Mutating a nanobody against an HMA domain-containing protein

The target was an HMA domain-containing protein from Pseudomonadota, possibly a single domain of it: MQRYKIEDMTCGHCASTVERAIRGVDPTAAIKVDLGTKEVSVETATNRAAIAEALDAAGYKSLPL

The starting nanobody, numbered sequentially along its chain: QVQLQESGGGLVQPGGSLRLSCAASGFTFSKYFMSWVRQAPGEGREWVSDISTDGTNRYYADSVKGRFTIARDNVKNTLYLLMDSLKSDDTAVYYCARFAYPTAYGGDEDYWGQGTQVTVSS

A model of the two together, with the target as the first chain:
């Protein structure tokens, strides 16, 4: 399971956009977003670099945890 | 030829309810997150709600949380917005939208419907 901190994820649309970006690279990923902690958890076979790149392309810098 | 066609708007009293529908064609509906966005007269567009591809995750603006429900039917290629406890502040043109994926297949763009008018007035 991969976890990321995303400081700019401040609202429901932000959370939705983060999830949508990840599903763009892995449509079958299990994704859990926590707006209170600004963290996203991803169960995926996709490597961390591809996930981080997808988030960055959506405008969300991420910090792997 | 992505097409999004909203319907179900109308005039309703405060406290009333409406169900908006959006018929989608020209793309594989079940592969895309879908959205509702609204625009009140003289204002910018305001995001209302998003729904994930299979409907398992649903997101709402704080202004509508607890009153609006987004849903989708991937067999009928239709997006819904169930609006309850309507207020005058909800008066707007409501648009069905498909936002581009950040890692988009072939450089996808945002697509919008024509909109459906919702008017909440006593």
């Amino acid at each position: 399971m991969q976890r990321y901190k995303i400081e700019d994820m401040t609202c429901g649309h932000c959370a939705s956009t983060v999830e949508r970006a990840i599903r763009g690279v892995d449509p079958t990923a299990a994704i859990k977003v926590d707006l209170g902690t600004k963290e996203v958890s991803v169960e995926t076979a996709t490597n961390r670099a591809a996930i981080a790149e997808a988030l960055d392309a959506a405008g969300y810098k991420s910090l792997p945890l | 030829q992505v097409q999004l066609q909203e319907s179900g708007g109308g005039l309703v009293q405060p406290g009333g309810s409406l169900r908006l529908s959006c018929a989608a064609s020209g793309f594989t509906f079940s592969k895309y997150f879908m959205s509702w966005v609204r625009q009140a007269p003289g204002e910018g567009r305001e995001w209302v709600s998003d729904i994930s591809t299979d409907g398992t995750n649903r997101y709402y603006a704080d202004s509508v949380k607890g009153r609006f429900t987004i849903a989708r039917d991937n067999v009928k290629n239709t997006l819904y917005l169930l609006m309850d406890s309507l207020k005058s502040d909800d008066t707007a043109v409501y648009y069905c939208a498909r936002f581009a994926y950040p890692t988009a297949y072939g450089g996808d763009e945002d697509y919008w419907g024509q909109g459906t008018q919702v008017t909440v007035s006593s």

All structures and effects on binding described here were computed, not measured.

1. F33→R + N57→R. In the nanobody, F33 of CDR1 lay against the target's helical residues E19, R20 and R23, while N57 of CDR2 touched E19 and hydrogen-bonded to it. The mutations were predicted to diminish binding relative to the starting design, which remained the parent. No reliable binding geometry emerged. Arginine can pair with glutamate, but at position 33 it would also bring positive charge close to the target's R20 and R23, a plausible cost.

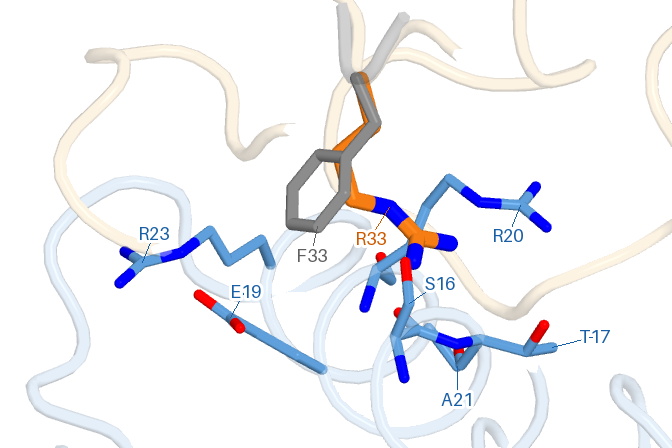
F33→R laid onto the parent's pose, with the old side chain in gray, the new one in orange and target residues, including E19, R20 and R23, in blue. Here and below, any dashes link polar atoms that lie close in one sampled model; the discussion ignores those that don't recur across predictions.

2. F33→M + D50→P. The binder's F33 covered target E19, R20 and R23, and its D50, in CDR2, hydrogen-bonded to target H13 and S16. This design was also predicted to diminish binding, and its placement was uncertain. Methionine lacks a flat ring, while proline removes the carboxylate and restricts the backbone, so either could have been responsible.

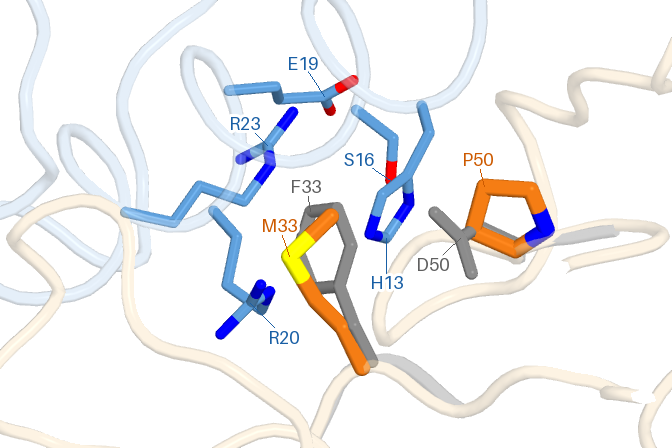
F33→M + D50→P laid onto the parent's pose beside target H13, S16, E19, R20 and R23.

3. N57→Y + A100→G. Binder N57 hydrogen-bonded to target E19, and A100 of CDR3 used its backbone to bond to target R20. Together the mutations diminished predicted binding, leaving no dependable structure to inspect. Glycine retains the backbone groups needed for such a bond, so suspicion fell more on the bulky tyrosine, although neither mutation was tested alone.

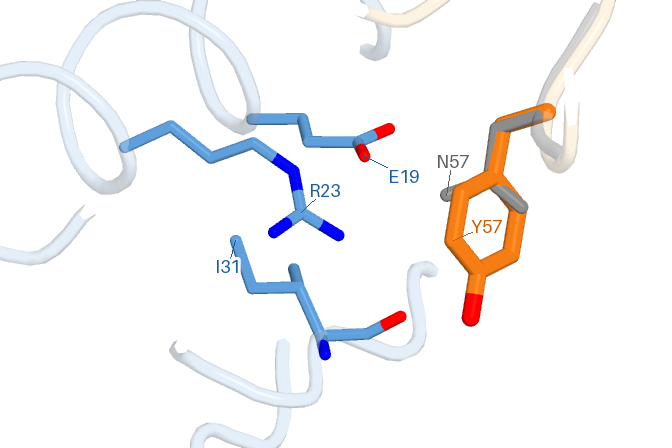
N57→Y superimposed on the parent's pose near target E19, R23 and I31.

4. Y59→K. In CDR2, Y59 rested on the target's G12, A15 and S16 and hydrogen-bonded to E19. Lysine was predicted to diminish binding, and the complex could not be modelled with confidence. Its charge might suit E19, but a thin, flexible chain probably could not replace a ring lying over the small residues of this helix.

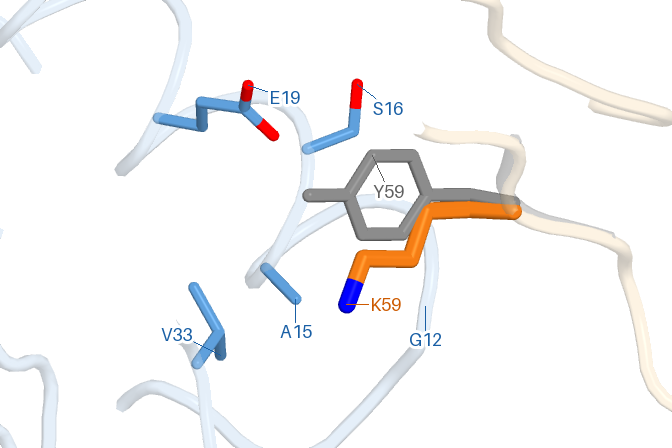
Y59→K laid onto the parent's pose with target G12, A15, S16, E19 and V33.

5. F33→W + N57→W. Both binder residues contacted target E19, with F33 also reaching R20 and R23. The paired tryptophans were predicted to diminish binding and gave no trustworthy pose. Position 33 stayed aromatic, but the larger rings may have crowded the helix, or the loss of asparagine's compact amide may have mattered.

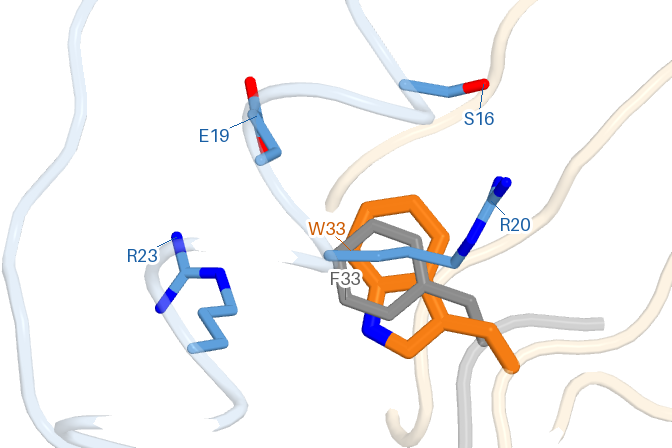
F33→W beside target S16, E19, R20 and R23.

6. S52→N + N57→Y. In CDR2, S52 only grazed target E19, whereas N57 hydrogen-bonded to it. Predicted binding diminished, and the new contacts could not be established. This design shared N57→Y with design 3, which strengthened the suspicion against tyrosine there while revealing little about S52→N itself.

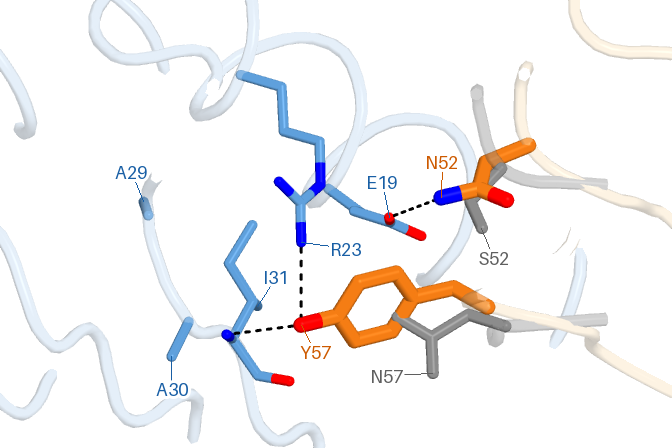
S52→N + N57→Y near target E19, R23 and I31.

7. Y105→Q. The binder's Y105, in CDR3, made only glancing contact with target G24. The mutation was predicted to leave binding about unchanged and was not carried forward. Q105 had no persistent partner, and the backbone hydrogen bond from binder A100 to target R20 disappeared. The tyrosine probably contributed little, though the contacts did not explain why losing that bond had no evident cost.

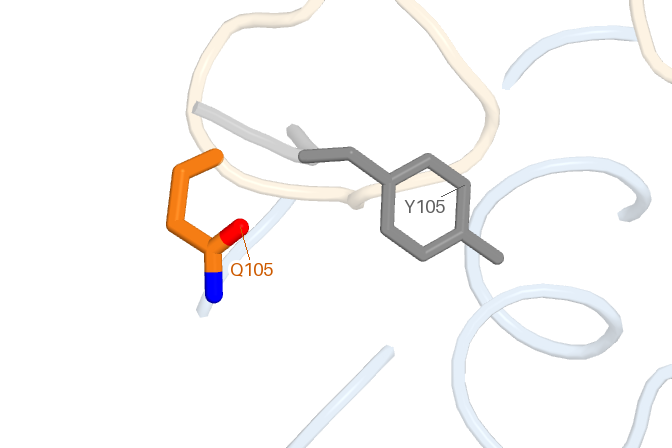
Y105→Q with the parent laid onto the new pose and no target residue near enough to draw.

8. Y59→F + Y105→H. Binder Y59 lay over target G12, A15 and S16 and bonded to E19, while Y105 brushed target G24. The pair was predicted to diminish binding, with no reliable pose. Since position 105 had tolerated glutamine, the likelier cause was removal of the Y59 hydroxyl, which can donate a hydrogen bond to glutamate. A penalty from histidine could not be excluded.

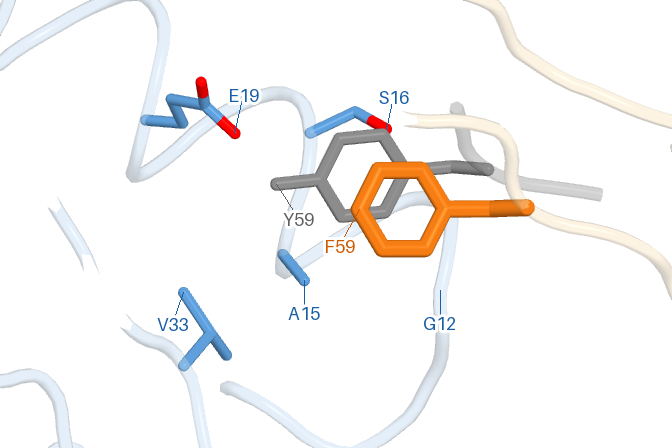
Y59→F alongside target G12, A15, S16, E19 and V33.

9. D50→E + Y59→T. The binder's D50 bonded to target H13 and S16, and its Y59 spanned the target helix from G12 to E19. These mutations diminished modelled binding and left the nanobody's position unresolved. Glutamate keeps the charge but may have carried it too far out, while threonine keeps a hydroxyl but lacks tyrosine's reach and broad face.

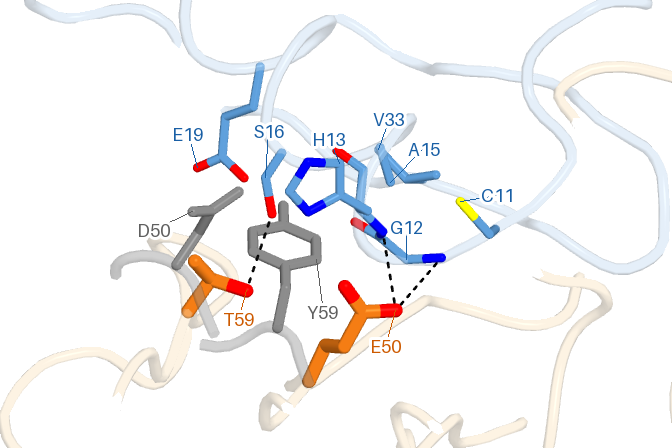
D50→E + Y59→T with target residues including G12, H13, S16 and E19.

10. F33→R. This time the binder's ring over target E19, R20 and R23 was replaced on its own. Arginine was predicted to diminish binding, again without a credible complex. The mutation therefore needed no help from N57→R, its companion in design 1, to be unfavorable. Lost aromatic packing and repulsion from the target's arginines were both reasonable explanations.

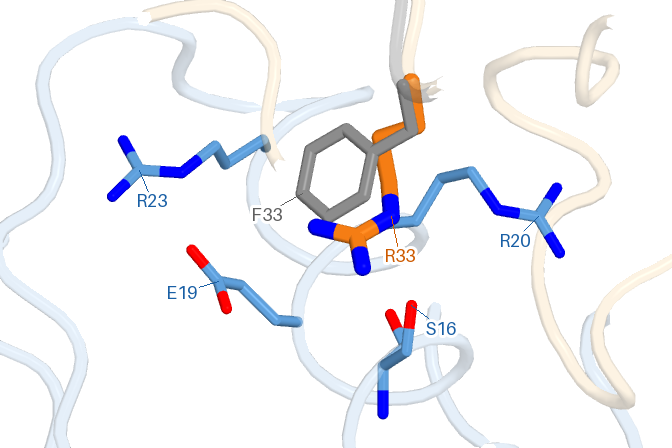
F33→R superimposed on the parent's pose beside target S16, E19, R20 and R23.

11. D50→Y. Binder D50 sat against target S16 and hydrogen-bonded to it and to H13. Tyrosine was predicted to diminish binding, and no dependable contacts could be assigned. Read alongside the proline and glutamate designs, this single mutation suggested that the site suited a short, polar side chain and had little room for a ring.

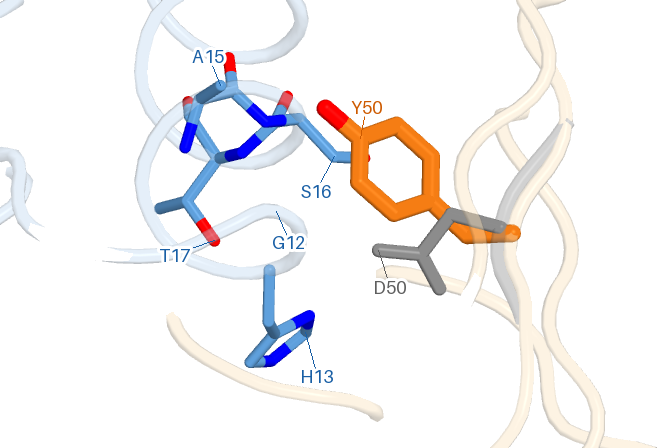
D50→Y laid onto the parent's pose near target G12, H13, S16 and T17.

12. F99→P + A100→G. In CDR3, F99 leaned on target H13, and the A100 backbone bonded to target R20. The pair was predicted to boost binding, and this design became the parent. P99 now lay against R20 and G100 kept the backbone bond, while binder W47 and D50 lost their hydrogen bonds to H13. A rigid proline beside a pliable glycine may have shaped the loop to fit around R20, outweighing those losses. This comparison could not divide the credit between them.

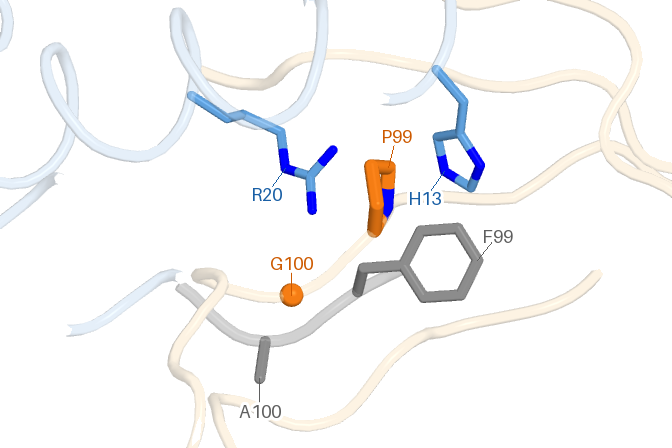
F99→P + A100→G with target H13 and R20.

13. S52→N + A104→P. Binder S52 scarcely reached target E19, and A104 of CDR3 shared a backbone-to-backbone hydrogen bond with target A57. The mutations boosted predicted binding, and both were carried forward. N52 pressed against E19 and hydrogen-bonded to it, P104 rested on A57 in place of the backbone bond, and binder Y101 gained contact with target R20. Asparagine's longer reach probably helped, and proline may have stiffened the loop, but their effects were not separated. S52→N had also appeared in design 6, a reminder that the fate of a pair says little about each member.

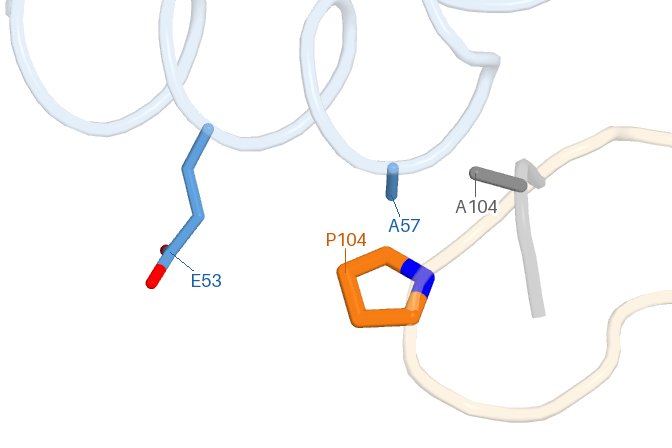
A104→P near target E53 and A57, with the parent laid onto the new pose.

14. E109→Y. The binder's E109, in CDR3, had no lasting contact with the target. Tyrosine was predicted to boost binding greatly, making this design the new parent. Y109 itself only skimmed target H13. Elsewhere, binder P104 gained contact with target A58 and G59, and Y101 lost its contact with R20. So light a touch did not explain so large a gain. Removing a negative charge or changing how CDR3 sat may have helped indirectly.

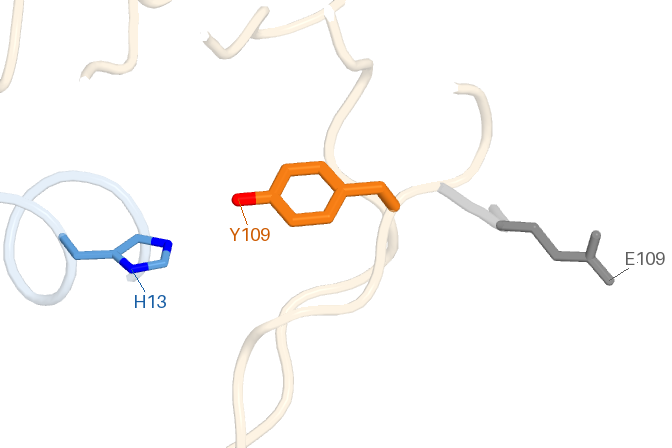
E109→Y near target H13, with the parent laid onto the new pose.

15. D50→Q + Y109→S. In this parent, binder D50 hydrogen-bonded to target S16 and formed a salt bridge with R20, while Y109 lightly touched target H13. The mutations were predicted to diminish binding sharply, and no convincing pose remained. Neutral glutamine cannot form a salt bridge, and serine removed the ring that had just proved favorable. Either loss, or both, could have accounted for the drop.

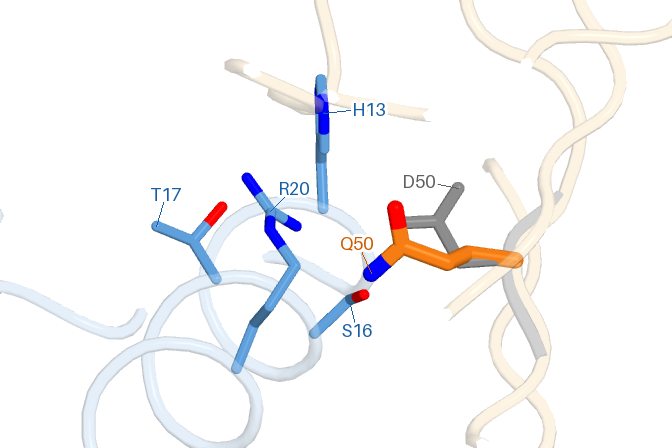
D50→Q laid onto the parent's pose with target H13, S16, T17 and R20.

16. N52→K + N57→H. Both binder asparagines hydrogen-bonded to target E19, and N57 also bonded to the backbone of target I31, in a strand. Predicted binding diminished greatly, with the arrangement of the complex left in doubt. As in designs 1 and 4, positive charge near E19 brought no overall benefit, suggesting that well-placed hydrogen bonds mattered more here than opposite charge.

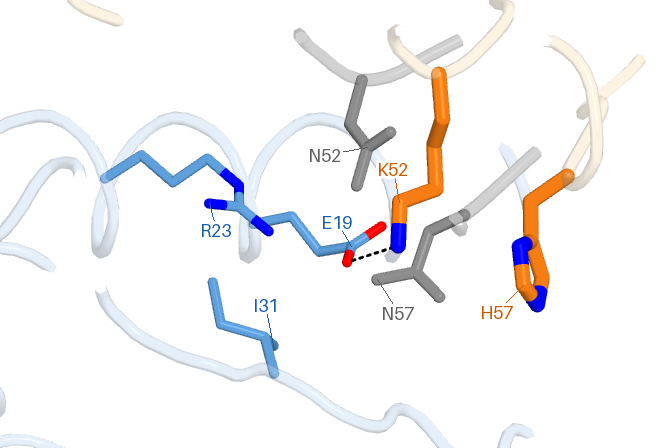
N52→K + N57→H beside target E19, R23 and I31.

17. Y59→A + P99→G. Binder Y59 covered target A15 and S16 and bonded to E19, and P99 lay against target R20. This design was predicted to diminish binding by a wide margin and could not be placed reliably. Alanine removed both ring and hydroxyl, while glycine removed proline's contact surface and probably loosened CDR3. Their separate costs were unknown.

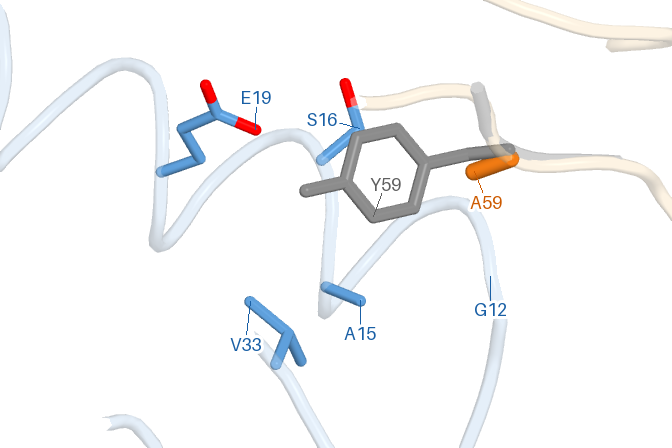
Y59→A superimposed on the parent's pose with target G12, A15, S16, E19 and V33.

18. P99→F. The binder's P99, which rested on target R20, reverted to its starting identity while G100 stayed. The reversal was predicted to diminish binding greatly. F99 touched both H13 and R20, binder D50 regained its hydrogen bond to H13, and Y59 regained contact with target G12, but the salt bridge from D50 to R20 was lost. This isolated the value of proline in this parent. It probably supported an arrangement in which D50 could pair with R20, and that seemed worth more than the recovered contacts.

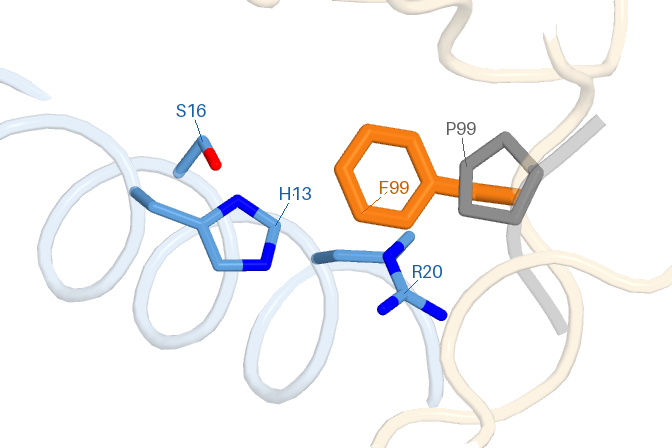
P99→F with target H13, S16 and R20.

The best design overall was design 14, which carried S52→N + F99→P + A100→G + A104→P + E109→Y. Its interface was modelled with confidence, and it was predicted to bind far better than the starting nanobody.

Its sequence: QVQLQESGGGLVQPGGSLRLSCAASGFTFSKYFMSWVRQAPGEGREWVSDINTDGTNRYYADSVKGRFTIARDNVKNTLYLLMDSLKSDDTAVYYCARPGYPTPYGGDYDYWGQGTQVTVSS

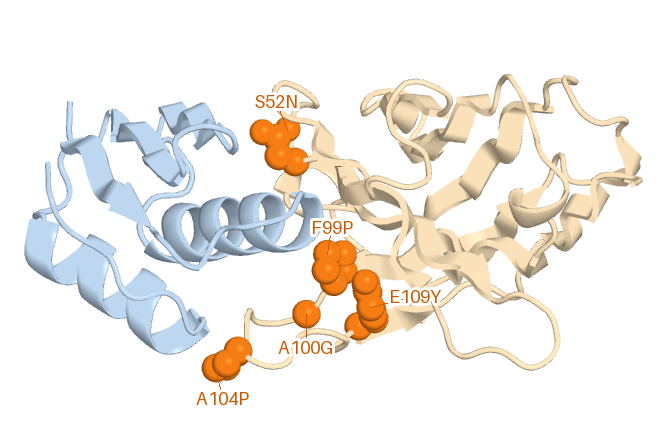
The whole final complex, with the target in pale blue, the binder in pale orange and side chains that differ from the start as orange spheres.

The predictions favored a binder that gripped the target's helix from G12 to R23, especially E19 and R20. Around target E19, they favored neutral hydrogen-bond donors: asparagine at binder positions 52 and 57, and tyrosine at 59, whose ring also covered A15 and S16. Around target R20, they favored phenylalanine at binder position 33, a short, acidic aspartate at 50 and proline at 99, with a backbone hydrogen bond from G100.

In the best model, the binder's framework W47 covered target G12 and H13, and its P102 met R20 and A21, though neither binder position was varied. Binder P104 extended the interface to target A58 and G59. Tyrosine was strongly preferred to glutamate at binder position 109 despite little direct contact. The support for N52, G100 and P104 was less direct, since each arrived as part of a pair.

The predictions argued against arginine at binder position 33, tyrosine at 50, lysine at 59 and phenylalanine in place of P99, each tested alone. Paired mutations also cast doubt on larger residues at 57 and on any other replacement of F33, D50 or Y59. Adding positive charge near target E19 never paid off, nor did recovering contacts with H13 at the expense of the salt bridge to R20.